Designing a nanobody against a Bacillota helix-turn-helix protein

The target is a helix-turn-helix protein from Bacillota, possibly a single domain of it: MYTKRELTPFGVAVKKALIDRRMTQQELARRIGTSRQYLDLILFGQRAGTQYVTRIIKALDLRIEDNEKTA

Our starting nanobody, numbered sequentially along its chain, is: QVQLVESGGGLVQAGGSLRLSCAASGSISKYILVGWYRQAPGKQRELVAAIIFYVNIIYADSVKGRFTLSRDNAKNTVYLQMNSLKPEDTAVYYCNVLSRRDYWGQGTQVTVSS

Here is the predicted structure of the unmutated complex.
């Protein structure tokens, strides 16, 4: 069951967020209104998925972590 | 609070080029997505091009190979270079920054005549 595709940086962030939230990729696909397979294509950069990118970001509340706080 | 000001729109003949600019007046150092949307009369607003996480650049299929998104961090500005323009590219173009909130510019009109 191995694939030679690589996740894009966006795809890595999504996969990490799914693990953190204990959410499946299928459930995310359902929430944003697409199939698990199409979402997979987006995460591996095989489809741009421009219709869904913002929905994914908002559904998972993705954030840039390197901006840590000095506080 | 981030304020976005677009510029560079106008009237151009098919096959021509335009370069749109979006200058941010606030900090965008924490944005997840910055890019451009467009809305043609009678149509839904659609994403044209975006930078995600500062590195992942995506384009709508209809503009791939013709449009190039770039960024100048020193000027806090994003550019959309539009080449080989078609009448179908006629729309109001909006700059968008997604961070903790959605920020939108007021839009700049691009009209491509045949």
């Amino acid at each position: 069951m191995y694939t030679k595709r690589e996740l894009t940086p966006f795809g890595v962030a999504v996969k990490k967020a799914l693990i953190d939230r204990r959410m499946t990729q299928q459930e995310l696909a359902r929430r944003i209104g697409t199939s698990r397979q199409y979402l997979d294509l987006i995460l591996f950069g095989q489809r741009a998925g421009t219709q869904y990118v913002t929905r994914i970001i908002k559904a998972l509340d993705l954030r840039i972590e390197d901006n840590e706080k000095t506080a | 609070q981030v304020q976005l000001v677009e510029s560079g729109g106008g009237l151009v003949q098919a096959g021509g080029s335009l370069r749109l600019s979006c200058a941010a007046s606030g900090s965008i150092s924490k944005y997840i997505l910055v890019g451009w949307y467009r809305q043609a009369p009678g149509k839904q607003r659609e994403l044209v091009a975006a930078i995600i996480f500062y590195v992942n650049i995506i384009y709508a299929d209809s503009v791939k190979g013709r449009f190039t998104l770039s960024r100048d961090n020193a000027k806090n500005t994003v550019y959309l270079q539009m080449n080989s323009l078609k009448p179908e590219d006629t729309a109001v173009y909006y700059c968008n920054v997604l961070s903790r909130r959605d920020y939108w510019g007021q839009g700049t009109q691009v009209t491509v005549s045949s």

Every structure and change in binding we discuss is a computer prediction, not a laboratory measurement.

Candidate 1. What p.Ile32Tyr and p.Leu98Val do to predicted binding is weaken it. In our baseline, the starting nanobody, Ile32 in CDR1 rests against the target's Ile57, Leu62, Arg63 and Ile64, and Leu98 in CDR3 also meets Ile57. The candidate has no reliable placement on the target. Tyrosine may crowd this largely nonpolar patch, or valine may fall short of it, but we cannot separate the two.

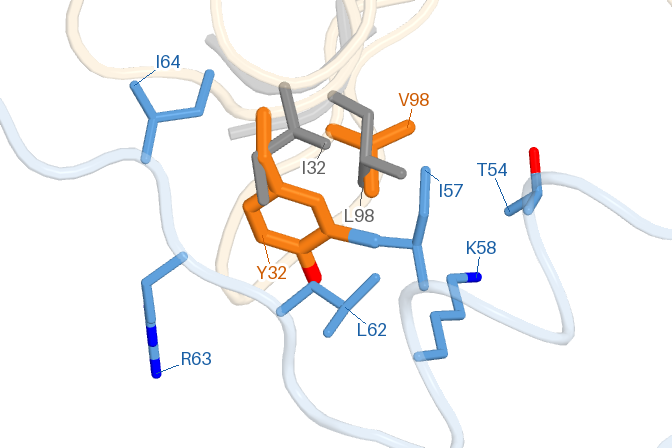
Here are p.Ile32Tyr and p.Leu98Val near the target's Ile57, Leu62, Arg63 and Ile64, with old side chains gray, new ones orange and target residues blue. The close-ups each come from a single predicted structure, whose polar contacts are dashed; the text counts only contacts that most of the models share.

Candidate 2. For p.Lys30Trp with p.Leu98Gln, the predicted consequence for complex formation is a loss. The binder's Lys30, in CDR1, only grazes target Ile64, while its Leu98 lies against Ile57. The new complex is too uncertain to read. A polar amide may be a poor partner for Ile57, though the bulky tryptophan could also be responsible.

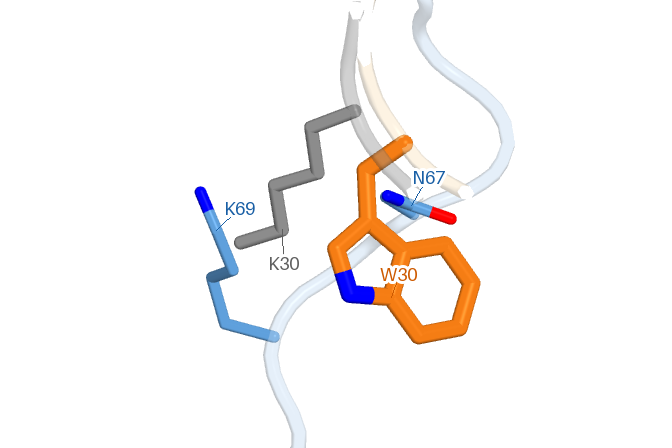
We see p.Lys30Trp laid onto the baseline pose, with the target's Asn67 and Lys69.

Candidate 3. Carrying p.Ile52Leu and p.Phe53Tyr, both in CDR2, the modelled complex appears more stable than the baseline. Leu52 keeps isoleucine's contacts with the target's Phe10 and Val53. Tyr53 still touches target Ala13, but trades Leu62 and Ile64 for Pro9 and Phe10. Elsewhere, the binder's Leu47 reaches target Val53 and its Arg100 reaches Ile64 and Asp66, while its Ile32 and Leu33 leave Ile57 and its Asn56 loses a hydrogen bond to Thr8. The nanobody seems to settle differently, perhaps fitting better around Phe10. Neither replacement can claim the credit alone, and both enter the baseline.

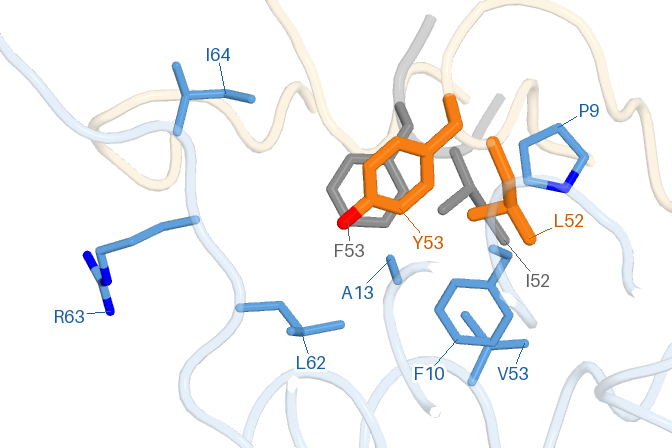
This view shows p.Ile52Leu and p.Phe53Tyr with the target's Pro9, Phe10, Ala13 and Val53.

Candidate 4. In summary, p.Arg100Met is a large predicted setback. In the baseline, this CDR3 arginine lies along the target's Ile64, Glu65 and Asp66, forming a salt bridge with Asp66. With methionine, no dependable pose emerges. The side chain is still long but has no charge, so the lost pairing is a plausible cause.

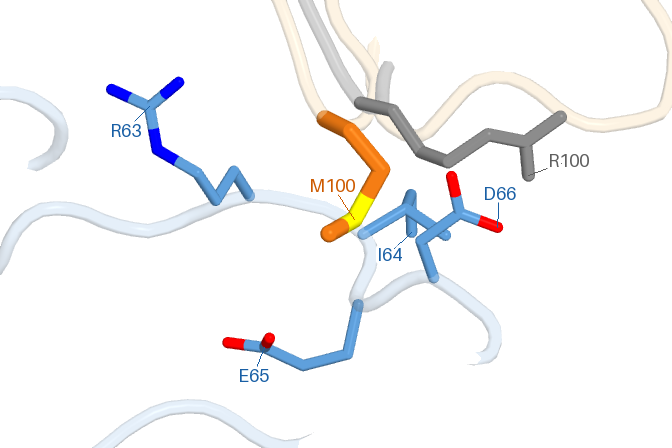
Here p.Arg100Met is overlaid on the baseline pose beside the target's Arg63, Ile64, Glu65 and Asp66.

Candidate 5. On this prediction, p.Leu33Phe would make binding much weaker. The binder's Leu33, in CDR1, only brushes the target's Val53 and Ile57, and the phenylalanine version cannot be placed with confidence. Such light contacts hardly explain the drop, though a rigid ring may need more room than this spot offers.

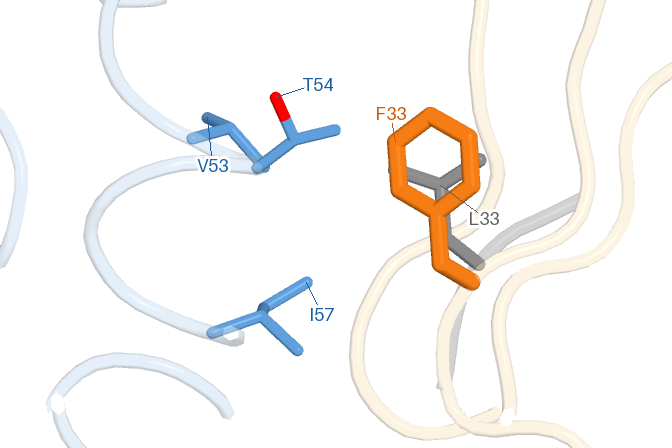
We see p.Leu33Phe with the target's Val53, Thr54 and Ile57.

Candidate 6. What p.Leu52Asp and p.Ile58Gln do to predicted binding is weaken it sharply. In the baseline's CDR2, Leu52 sits against the target's Phe10 and Val53, and Ile58 against Ala48 and Thr50. The candidate finds no convincing pose. Both replacements put polar groups where hydrocarbon does the packing, and burying aspartate's charge beside Phe10 would probably be costly.

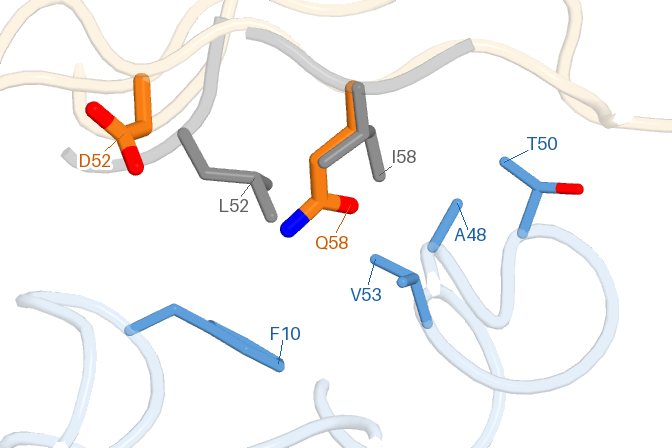
Here p.Leu52Asp and p.Ile58Gln are laid onto the baseline pose near the target's Phe10, Ala48, Thr50 and Val53.

Candidate 7. For p.Asn56Ser with p.Ile58Leu, the computed consequence for complex formation is a heavy loss. The binder's Asn56, in CDR2, is only just in reach of target Thr8, and its Ile58 meets Ala48 and Thr50. We have no trustworthy new contacts to compare. Serine may be too short, or leucine's different branching may fit poorly, even though it is just as hydrophobic.

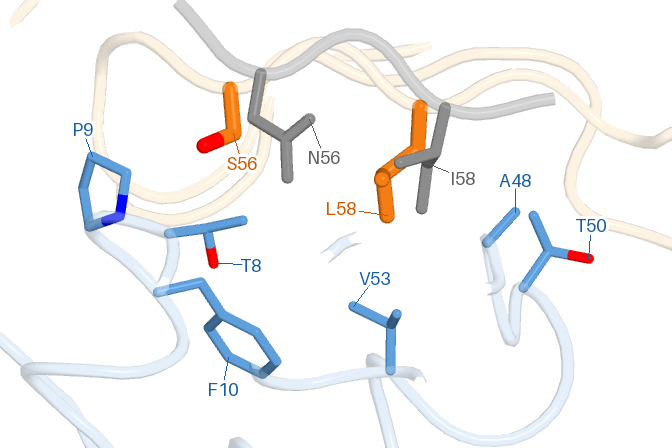
This view shows p.Asn56Ser and p.Ile58Leu with the target's Thr8, Phe10, Ala48 and Thr50.

Candidate 8. Carrying p.Tyr59Glu, the modelled complex appears far less stable than the baseline. This CDR2 tyrosine makes only glancing contact with the target's Ala48 and Thr50, yet with glutamate the pose becomes uncertain. The contacts do not account for that; perhaps the ring supports the nanobody's own structure.

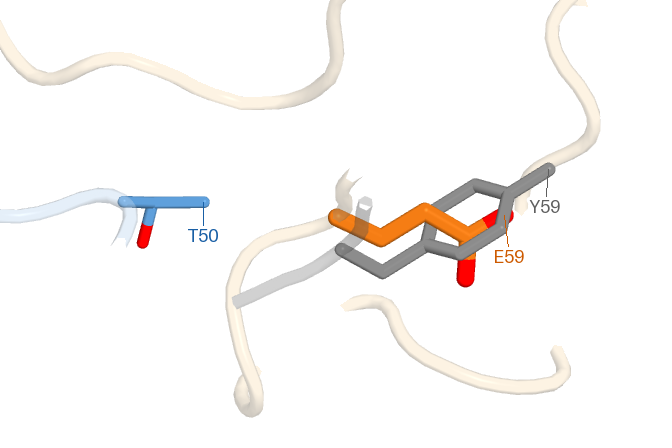
We see p.Tyr59Glu beside the target's Thr50.

Candidate 9. Taken together, p.Tyr53Leu and p.Tyr54Arg are a predicted improvement. In CDR2, Leu53 keeps target Phe10 but gives up tyrosine's contacts with Pro9 and Ala13. Arg54 leans on target Ile64, which Tyr54 scarcely reaches, although this puts it near the like charge of Lys69. The binder's Ile32 and Leu33 return to Ile57, and its Asn56 meets Pro9. Meanwhile its Ile32 and Arg100 lose Ile64, and its Leu47 loses target Val53. Arginine's long hydrocarbon stem and the restored packing on Ile57 may outweigh these costs. Both replacements join the baseline.

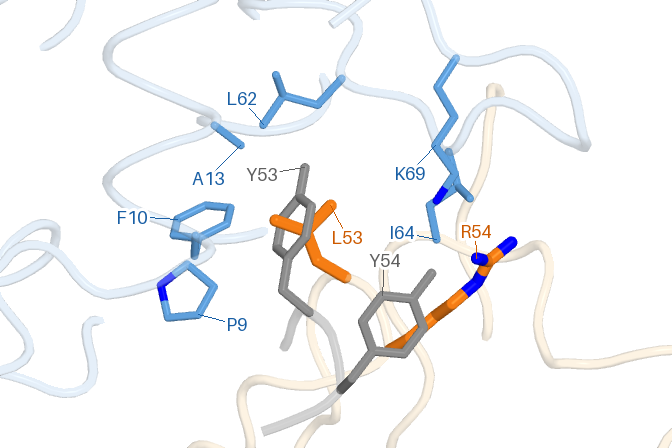
Here are p.Tyr53Leu and p.Tyr54Arg with the target's Pro9, Phe10, Ala13, Ile64 and Lys69.

Candidate 10. On this prediction, p.Ile32Trp with p.Arg54Tyr would make binding much weaker. The baseline's Ile32 touches the target's Ile57, Leu62 and Arg63, and its Arg54 covers Ile64. The candidate's placement is unreliable. As in candidate 1, a ring at binder position 32 may be too bulky, but undoing the arginine could matter as well.

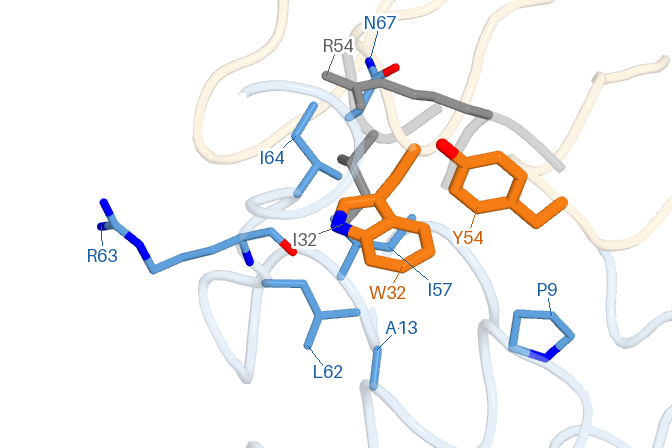
This view shows p.Ile32Trp and p.Arg54Tyr with the target's Ile57, Leu62, Arg63 and Ile64.

Candidate 11. What p.Leu33Gln does to predicted binding is weaken it greatly. The binder's Leu33 now rests on target Ile57, and glutamine leaves us without a credible pose. Since phenylalanine also fares badly here, this position probably needs both leucine's nonpolar character and its modest size.

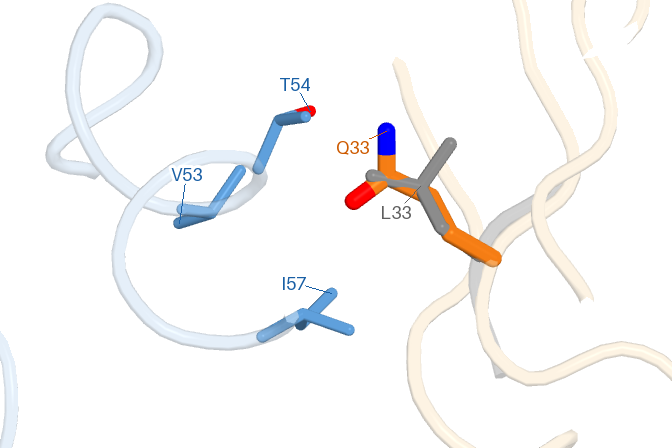
Here p.Leu33Gln is overlaid on the baseline pose with the target's Val53, Thr54 and Ile57.

Candidate 12. For p.Ile32Ala, the predicted consequence for complex formation is a gain. Alanine keeps the contact with target Ile57 and gives up Leu62 and Arg63. At the same time, the binder's Leu53 reaches target Ile64 and its Ile58 reaches Ala48. So a residue can touch less and serve better, perhaps because a small side chain in CDR1 lets CDR2 settle closer. Ala32 goes into the baseline.

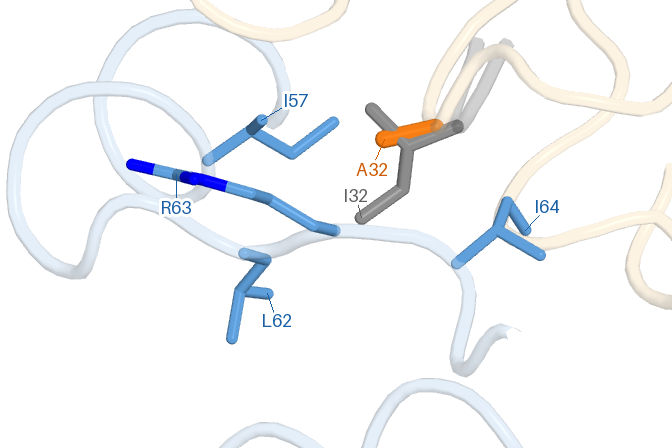
We see p.Ile32Ala with the target's Ile57, Leu62, Arg63 and Ile64.

Candidate 13. Carrying p.Ala32Ile and p.Arg54Lys, the modelled complex appears much less stable than the baseline. Ile32 regains the target's Leu62 and Arg63, and Lys54 touches Ile64 as arginine does. However, the binder's Leu53 loses Ile64, its Ile58 loses Ala48 and its Leu98 loses target Thr54. This largely reverses the previous candidate, so bulk at position 32 is probably part of the cause, though lysine may add to it.

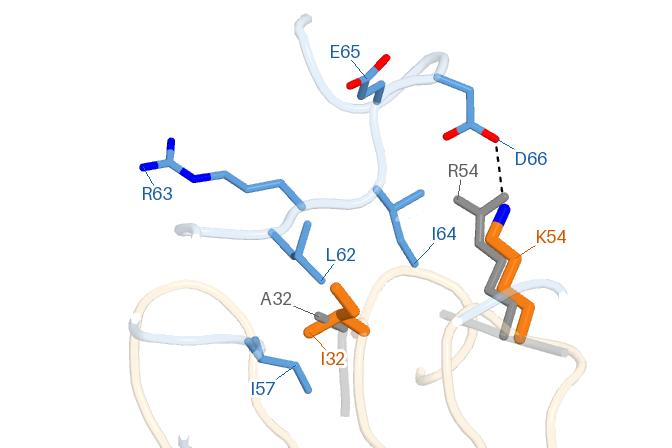
Here are p.Ala32Ile and p.Arg54Lys with the target's Ile57, Leu62, Arg63 and Ile64.

Candidate 14. In summary, p.Asp102Glu is a roughly neutral change in predicted binding. Either acid at this CDR3 position forms a salt bridge with target Lys58, whose flexible side chain can presumably accommodate both lengths. The baseline keeps aspartate.

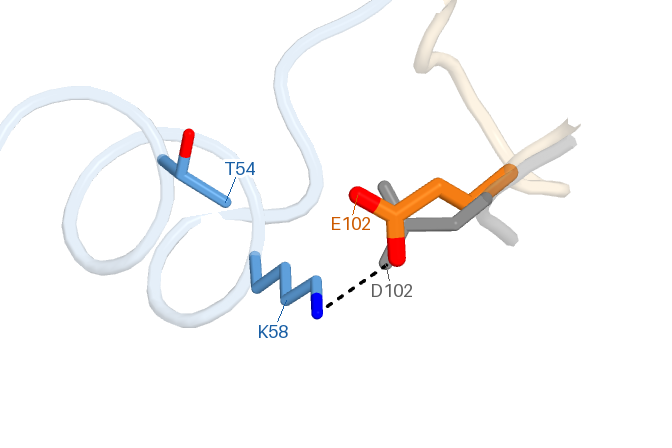
This view shows p.Asp102Glu with the target's Thr54 and Lys58.

Candidate 15. On this prediction, p.Asn56Gln with p.Asp102Glu would make binding stronger. The binder's Asn56 hydrogen-bonds to the backbone of target Phe10. Gln56, one carbon longer, keeps that bond and also lies against Thr8 and hydrogen-bonds to it. Glu102 maintains the salt bridge to target Lys58. Because glutamate alone makes little difference, the gain probably comes from glutamine's reach. Both are carried forward.

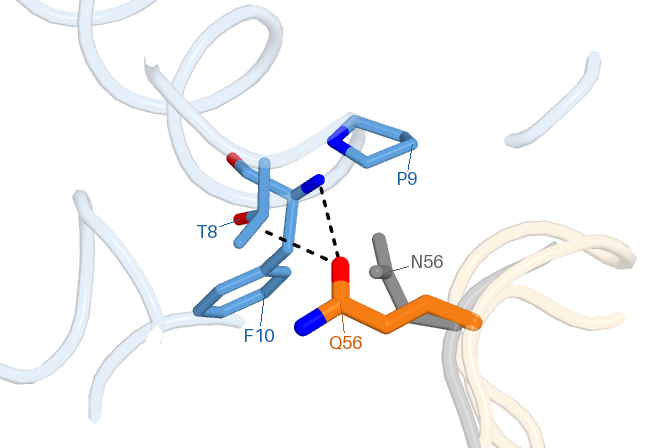
We see p.Asn56Gln with the target's Thr8, Pro9 and Phe10.

Candidate 16. What p.Ala32Met and p.Ile58Leu do to predicted binding is weaken it severely. Met32 extends beyond target Ile57 to Leu62 and Arg63, and the binder's Leu58 keeps isoleucine's contacts with Ala48, Thr50 and Val53. But the binder's Leu53 comes away from Phe10. Again, bulk at position 32 may displace CDR2, although Leu58 also appears in the setback of candidate 7 and could share the blame.

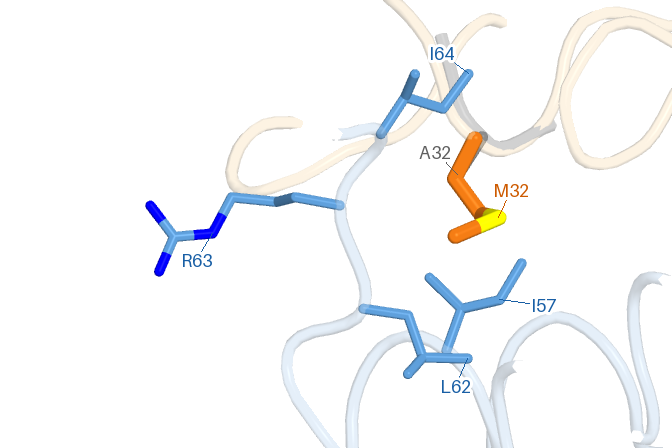
Here is p.Ala32Met with the target's Ile57, Leu62, Arg63 and Ile64.

Our best design is therefore candidate 15, which carries p.Ile32Ala, p.Ile52Leu, p.Phe53Leu, p.Tyr54Arg, p.Asn56Gln and p.Asp102Glu relative to the start. Its interface is modelled with confidence, and it is predicted to bind far better than the starting nanobody.

Its sequence is: QVQLVESGGGLVQAGGSLRLSCAASGSISKYALVGWYRQAPGKQRELVAAILLRVQIIYADSVKGRFTLSRDNAKNTVYLQMNSLKPEDTAVYYCNVLSRREYWGQGTQVTVSS

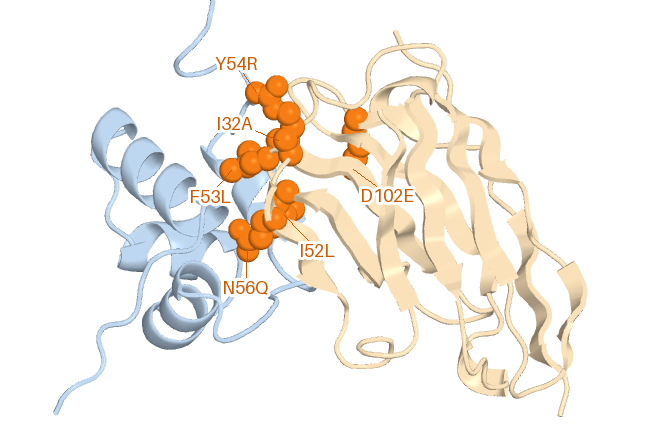
The whole final complex shows the target in pale blue, the binder in pale orange and the side chains that differ from the start as orange spheres.

So what does this target want? The predictions favor medium-sized aliphatic side chains over its nonpolar surface. The binder's Leu52 and Leu53 cover target Phe10, reaching Val53 and Ile64 respectively. Its Leu33 and Leu98 cover Ile57, its Ile58 spans Ala48, Thr50 and Val53, and its Val55 meets Pro9. At binder position 32, they favor something as small as alanine.

Around that core, they favor glutamine at binder position 56, long enough to hydrogen-bond to both Thr8 and the Phe10 backbone, and either acid at 102 for target Lys58. Arginine is the preferred residue at 54, against Ile64, and at 100, although the final model puts Arg100 beside the like-charged Arg63, leaving its role uncertain. In the framework, Tyr37 hydrogen-bonds to target Thr54 and Leu47 rests on Thr50, and neither is tested by replacement.

The predictions argue against a ring or an amide at binder position 33, methionine at 100 and glutamate in place of Tyr59. Less firmly, since these come in pairs, they discourage polar residues at 52, 58 and 98, and leucine at 58. Finally, they disfavor bulk at 32, where extra contact with the target's Leu62 and Arg63 seems to cost packing elsewhere.